# A nanobody against the putative HNH nuclease YajD

The nanobody covers a patch of YajD, a putative HNH nuclease from Bacillota, where a loop presents two phenylalanines among charged side chains and an adjoining helix adds a glutamate.

Target sequence: MTTEEIRLLIANGRIDKFYNRGAWRRKSKQILKRDNNECQIHKRRGKYARARNVHHIKELKDFPEFAYDDENLEAVCIQCHNKLHPEKLERLMKKEKKFINEERW

Starting nanobody: QVQLVESGGGLVQAGGSLRLSCAASGSTSSIYLTGWYRQAPGKQRDFLAVISSSGTAAYADSVKGRFTISRDNAKNTAYLQMNSLKVEDTAVYYCAAELRGRLGEQYWGQGTQVTVSS

In silico complex, binder last:
Amino acid sequence: MTTEEIRLLIANGRIDKFYNRGAWRRKSKQILKRDNNECQIHKRRGKYARARNVHHIKELKDFPEFAYDDENLEAVCIQCHNKLHPEKLERLMKKEKKFINEERW
Amino acid sequence: QVQLVESGGGLVQAGGSLRLSCAASGSTSSIYLTGWYRQAPGKQRDFLAVISSSGTAAYADSVKGRFTISRDNAKNTAYLQMNSLKVEDTAVYYCAAELRGRLGEQYWGQGTQVTVSS
């Protein structure tokens, strides 16, 4: 998905379509493997948590150019992901969705 | 711990070019983003460009097509090539680095003055 396509999705409030693309799912699997399925936020604090998601360090909204940049991606656990996107936690808990390889905002 | 030193600023005529350098020292292997910002008197500090350790770059719309960010990994140095300079580009230019694992925390250089005369 190109930078301009991502910008269009963001403008239309459809960033979910980016996260549902096969290219993102493949990249997420690569990053989870790179990070040994370990939450990088916990790891920096000397702790362990199982990573379930991959998140953008520089937000996709502001830096779509970095959407697939390995250096802009890190594995995170569900708890850290929910802290980064607290406004979406209630929706995720009410509506079952795929949890692995999909960033939840 | 990372130290950043900007260089290459100076006085240039409108339409001219300058290349700024941002030399990094210390724990440079921890850097994943290096960016350029500027601040004119009485204004907020503005984002200009950023480059990742893998070479992916992004630009503010105001400088696309005129400014180019690049990096030399062997020298731990990032560059900002500024072409077609305008008087409104006059500012102090800062480089900043973001480290892996330090989200939202930026390390700043001292700044270098760029003055564009008409």

The structures are computed, and every shift in binding is a prediction, with no measurement behind it. Numbering runs sequentially along each chain and follows no antibody scheme.

At the start, binder L33, F47, V50, T56 and A58 cover target F63 and F66. In CDR2, binder S52 and S54 hydrogen bond to target D69, and binder S53 to target E71. CDR3 supplies salt bridges from E98 to target K58 and from R100 to target E71. Each mutant is made from, and compared with, the best design so far, called the incumbent.

## CDR2 and CDR3 at the acidic patch

The first mutant changes R to N at position 100 and G to E at position 101, and predicted binding is weaker. The incumbent's R100 pairs with target E71, while its G101 backbone hydrogen bonds to target R44. The mutant has no reliable placement, but losing a positive charge and adding a negative one plausibly suits the glutamate poorly.

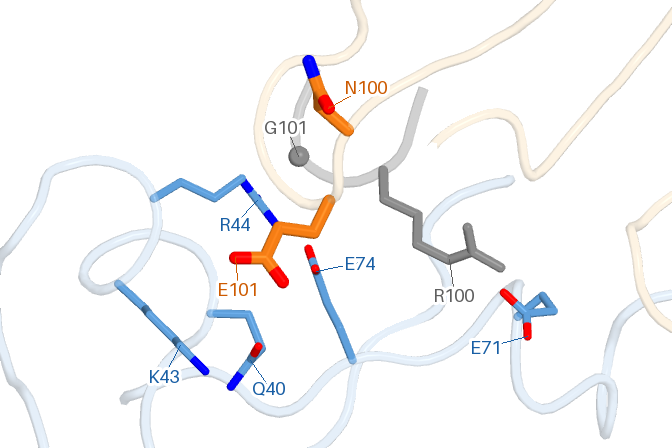
R to N at position 100 and G to E at position 101, overlaid on the earlier pose near target R44 and E71, with old side chains gray, new ones orange and target residues blue. Each close-up shows one of several predicted models, with close polar atoms joined by dashes; the text counts only contacts that most of the models share.

With S to N at position 52 and L to T at position 103, predicted binding is much stronger, and this mutant becomes the incumbent. Binder N52 keeps the hydrogen bond to target D69 and also lies against target F66, as the nanobody shifts. Binder T103 only grazes target I57, where leucine packed. The longer reach of the amide may explain the gain, though neither mutation is tested alone.

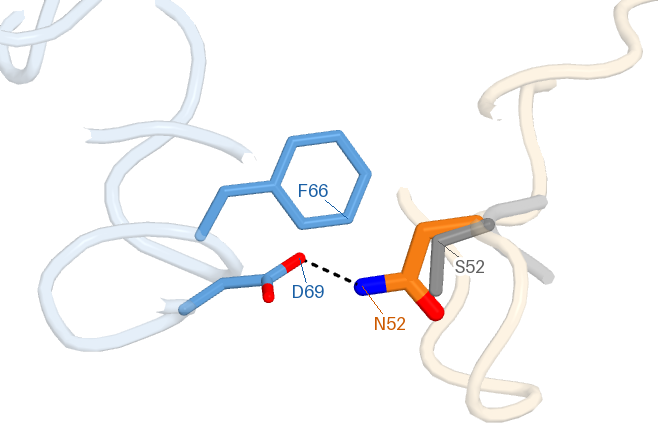
S to N at position 52 beside target F66 and D69, with the old binder overlaid on the new pose.

Combining S to Y at position 53, E to M at position 98 and R to A at position 100 makes predicted binding much weaker. The old residues provide a hydrogen bond to target E71 and the salt bridges to target K58 and E71. No dependable pose emerges, but methionine and alanine cannot form ion pairs, a likely part of the cost.

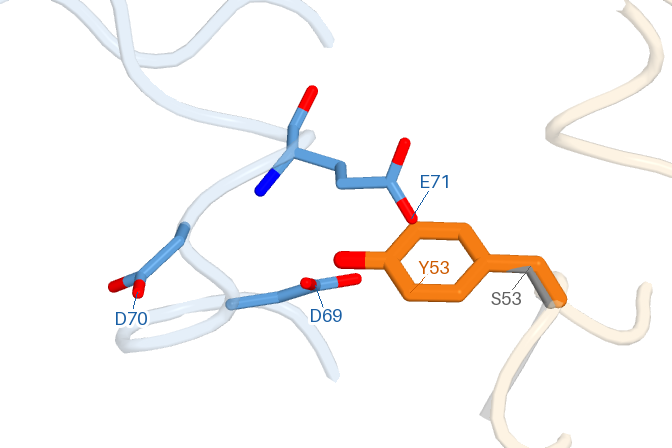
S to Y at position 53, overlaid on the earlier pose near target D69, D70 and E71.

## The far end of CDR3 and the rim of the target loop

The next mutant has S to T at position 53, T to I at position 103 and Q to P at position 106, and its predicted binding is much weaker. In the incumbent, S53 hydrogen bonds to target E71, while T103 and Q106 merely brush target I57 and E102. Proline could strain the base of CDR3, but without a trustworthy pose the cause stays open.

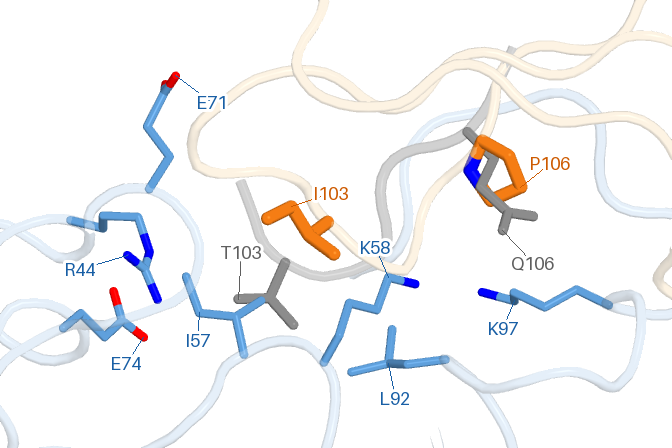
T to I at position 103 and Q to P at position 106, overlaid on the earlier pose with target I57, L92 and K97.

Changing G to M at position 101, G to W at position 104 and Q to L at position 106 gives weaker predicted binding. All three original residues touch the target only lightly. In a shifted pose, binder W104 rests on target M93 and binder L106 on target K97, while binder M101 finds no lasting partner. The added packing may not repay the loss of two flexible glycines.

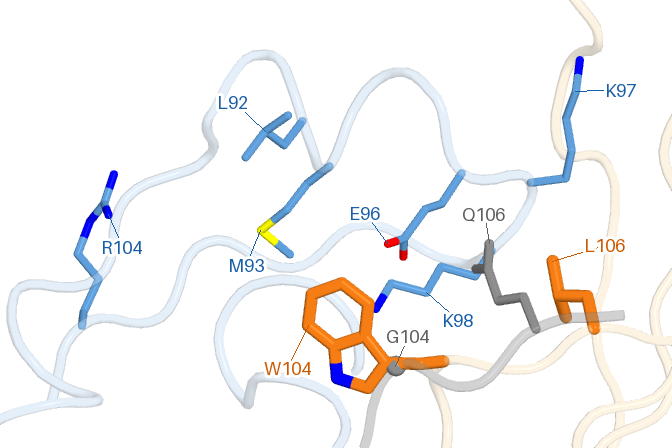
G to W at position 104 and Q to L at position 106, with target M93, K97 and R104.

Y to V at position 32, T to V at position 56 and T to S at position 103 together leave predicted binding far weaker. Binder Y32, in CDR1, hydrogen bonds to target D69 and lies against target D69 and E71. Binder T56 packs against target E65 and F66, and binder T103 skims target I57. The mutant's placement is uncertain, but valine lacks tyrosine's reach and hydroxyl, making position 32 a reasonable suspect.

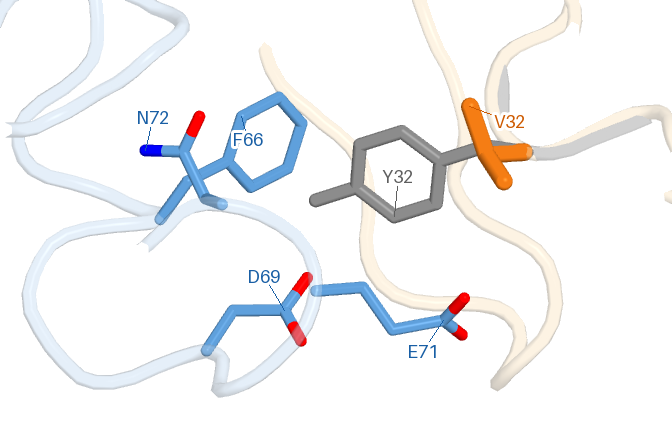
Y to V at position 32, overlaid on the earlier pose near target F66, D69 and E71.

## Around the helix bearing target E71

For S to T at position 53, R to F at position 100 and G to S at position 104, predicted binding is much weaker. Binder S53 and R100 both engage target E71, whereas binder G104 hardly meets the target. The new contacts cannot be assigned with confidence, though phenylalanine's inability to form a salt bridge probably contributes.

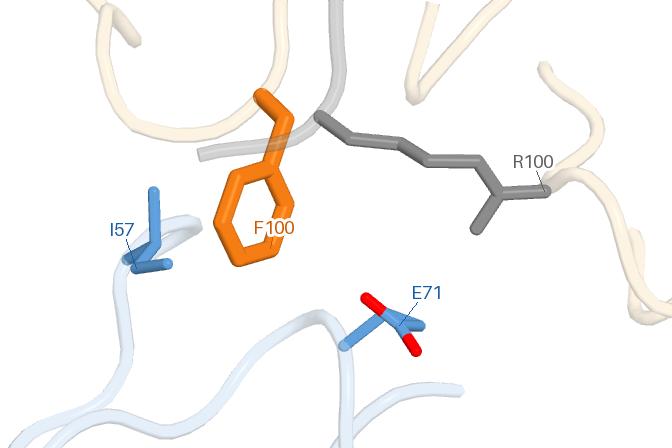
R to F at position 100, with target I57 and E71.

Another mutant carries T to M at position 34, S to K at position 54 and G to R at position 101. Predicted binding is stronger, and all three pass into the incumbent. Binder position 34 has no steady contact before or after. Binder K54 now brushes target D69, and binder R101, like the glycine, just reaches target R44. The pose shifts so that binder R100 also packs against target E71. That packing, or extra positive charge near an acidic surface, may account for the gain.

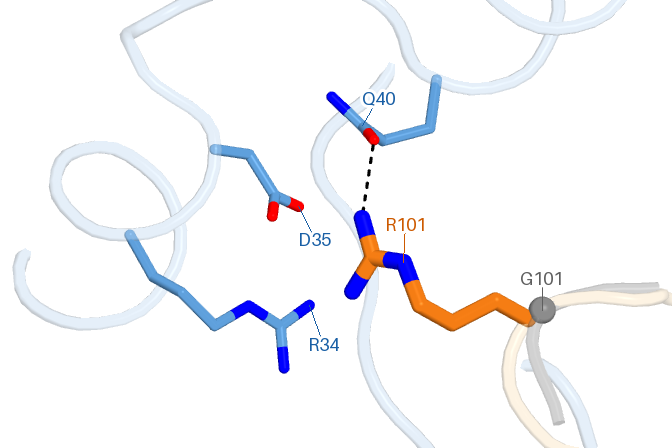
G to R at position 101, with target R34, D35 and Q40.

Introducing S to Y at position 53, Y to W at position 59 and T to H at position 103 results in much weaker predicted binding. Binder Y53 presses on target E71, which the incumbent's serine now only grazes, and binder R100 loses its packing there. Binder W59 gives up a faint contact with target E65, and binder H103 sits on target I57 as the threonine now does. The bulky tyrosine may be displacing the arginine.

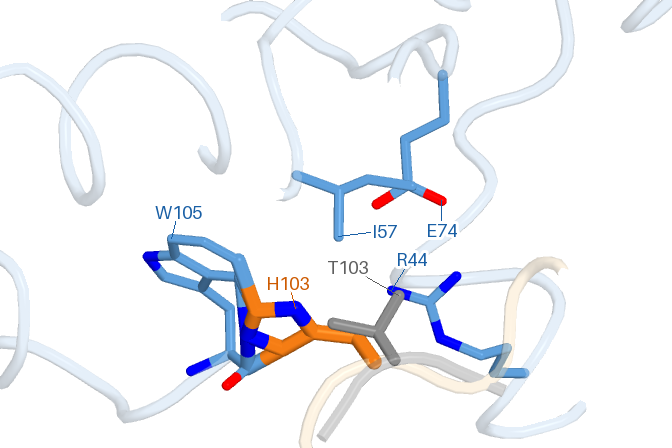
T to H at position 103, with target R44, I57, E74 and W105.

## CDR2 over the phenylalanines

With N to G at position 52, A to P at position 57 and A to F at position 58, the prediction is for much weaker binding. No reliable pose is found. Glycine removes the side chain that joins target F66 and D69, and phenylalanine may be too large where binder A58 meets target F63 and E65. Binder A57 has only a glancing contact with target E65 to lose.

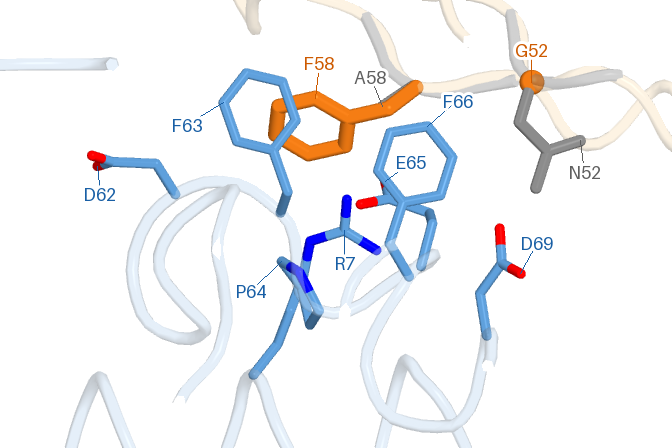
A to F at position 58 and N to G at position 52, overlaid on the earlier pose near target F63, E65, F66 and D69.

N to S at position 52, T to V at position 56 and R to L at position 100 yield weaker predicted binding. Binder S52 scarcely reaches target F66 and D69, and binder L100 loses the salt bridge to target E71. Binder V56 preserves the packing on target E65 and F66. As the pose shifts, binder T103 loses its packing on target I57 and binder R101 takes over the salt bridge, apparently without making up the losses.

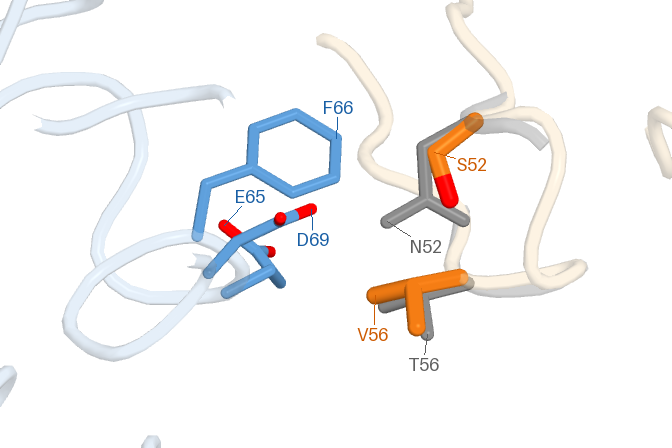
T to V at position 56 and N to S at position 52 near target E65, F66 and D69, with the old binder overlaid on the new pose.

A mutant with A to P at position 58, R to H at position 100 and G to F at position 104 shows far weaker predicted binding. Binder P58 adds target F66 to alanine's contacts, binder F104 gains target R44, and binder R101 settles against target I57 and E71. However, binder H100 makes no salt bridge to target E71, and binder T103 stops packing on target I57. Extra packing seems a poor substitute for the ion pair.

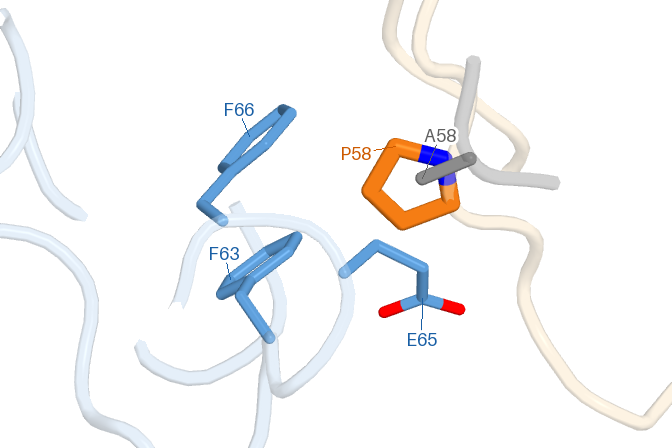
A to P at position 58, with target F63, E65 and F66.

## The polar edges of CDR2 and CDR3

When S to R at position 30 joins S to T at position 53 and A to P at position 57, predicted binding is stronger, giving a new incumbent. Binder T53 hydrogen bonds to target E71, which the serine only grazed. Binder position 30 still has no steady partner, and position 57 still just brushes target E65. The shifted pose costs binder T56 its packing on target E65 and binder R100 its packing on target E71, though the salt bridge survives. The restored hydrogen bond may explain the gain. Binder T53 and P57 both appeared in mutants with much weaker predicted binding, so a poor combination does not condemn each of its members.

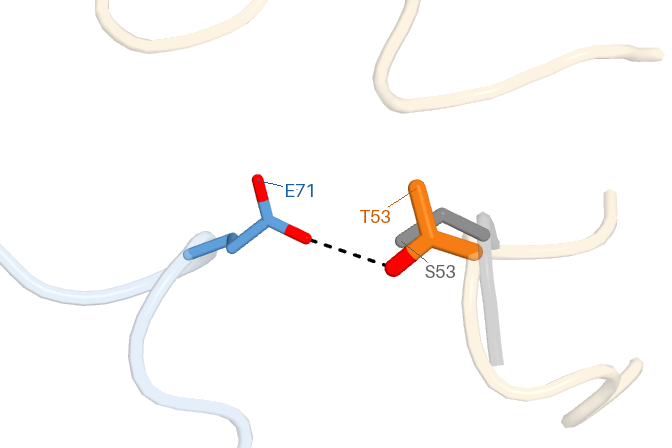
S to T at position 53, with target E71.

Swapping K to R at position 54 and R to K at position 101 makes predicted binding weaker. Either residue at binder position 54 lightly touches target D69. Binder R101 sits near the like-charged target R34, whereas binder K101 makes a backbone hydrogen bond to target R44. That looks favorable, so the contacts do not explain the result.

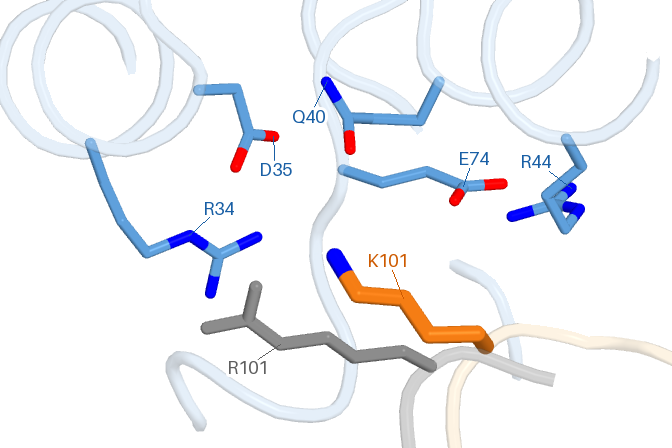
R to K at position 101, with target R34, D35 and R44.

## The hydrophobic contact at target F63

After P to H at position 57, A to M at position 58 and T to E at position 103, predicted binding is much weaker. Binder H57 stays marginal, while binder E103 trades light contacts for packing on target I57. Binder M58 still meets target F63 and E65, but the pose moves and binder F47 and V50 both lose their packing on target F63. The longer side chain at position 58 may wedge this contact open.

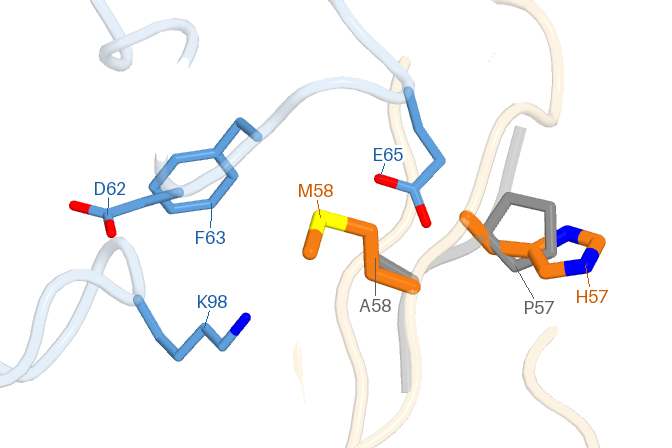
A to M at position 58 and P to H at position 57 near target F63 and E65, with the old binder overlaid on the new pose.

V to A at position 50, R to I at position 100 and R to A at position 101 lead to weaker predicted binding. Binder V50 packs against target F63 and F66, whereas alanine only skims the latter. Neither new CDR3 residue holds a contact. Losing hydrophobic packing and the salt bridge to target E71 probably outweighs any relief of repulsion near target R34.

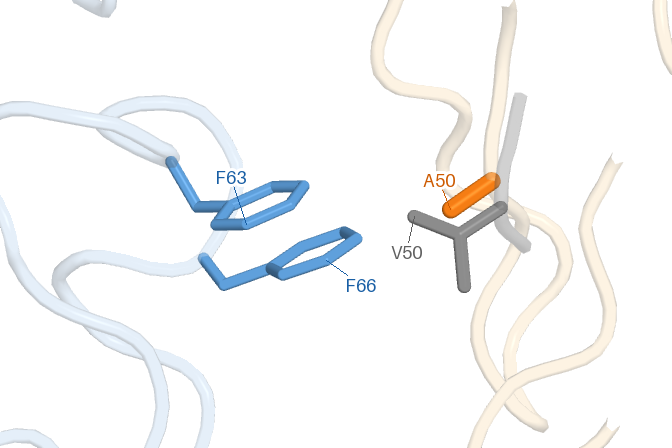
V to A at position 50, with target F63 and F66.

## The whole interface

The best design carries S to R at position 30, T to M at position 34, S to N at position 52, S to T at position 53, S to K at position 54, A to P at position 57, G to R at position 101 and L to T at position 103. Its predicted binding is much stronger than the starting nanobody's, and its interface is modelled with moderate confidence.

Final nanobody: QVQLVESGGGLVQAGGSLRLSCAASGSTSRIYLMGWYRQAPGKQRDFLAVINTKGTPAYADSVKGRFTISRDNAKNTAYLQMNSLKVEDTAVYYCAAELRRRTGEQYWGQGTQVTVSS

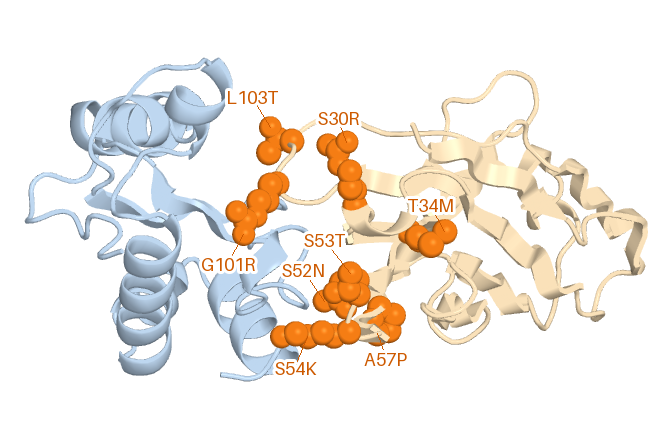
The final complex, with the target pale blue, the binder pale orange and side chains that differ from the start as orange spheres.

The predictions favor a close, largely hydrophobic cover for target F63 and F66, made by binder L33, F47, V50, T56 and a small A58. Around it they favor hydrogen bond donors facing the target's acids: binder Y32 and N52 for target D69, and binder T53 for target E71. Opposite charges complete the site, with binder E98 at target K58 and binder R100 at target E71. Every mutant that replaces that arginine has weaker predicted binding, although each carries other mutations too.

With the same caveat, the predictions argue against enlarging binder position 58, shrinking positions 32, 50 or 52, and putting a large aromatic residue at position 104. They favor keeping the central packing and charge pairs over collecting new contacts at the edge.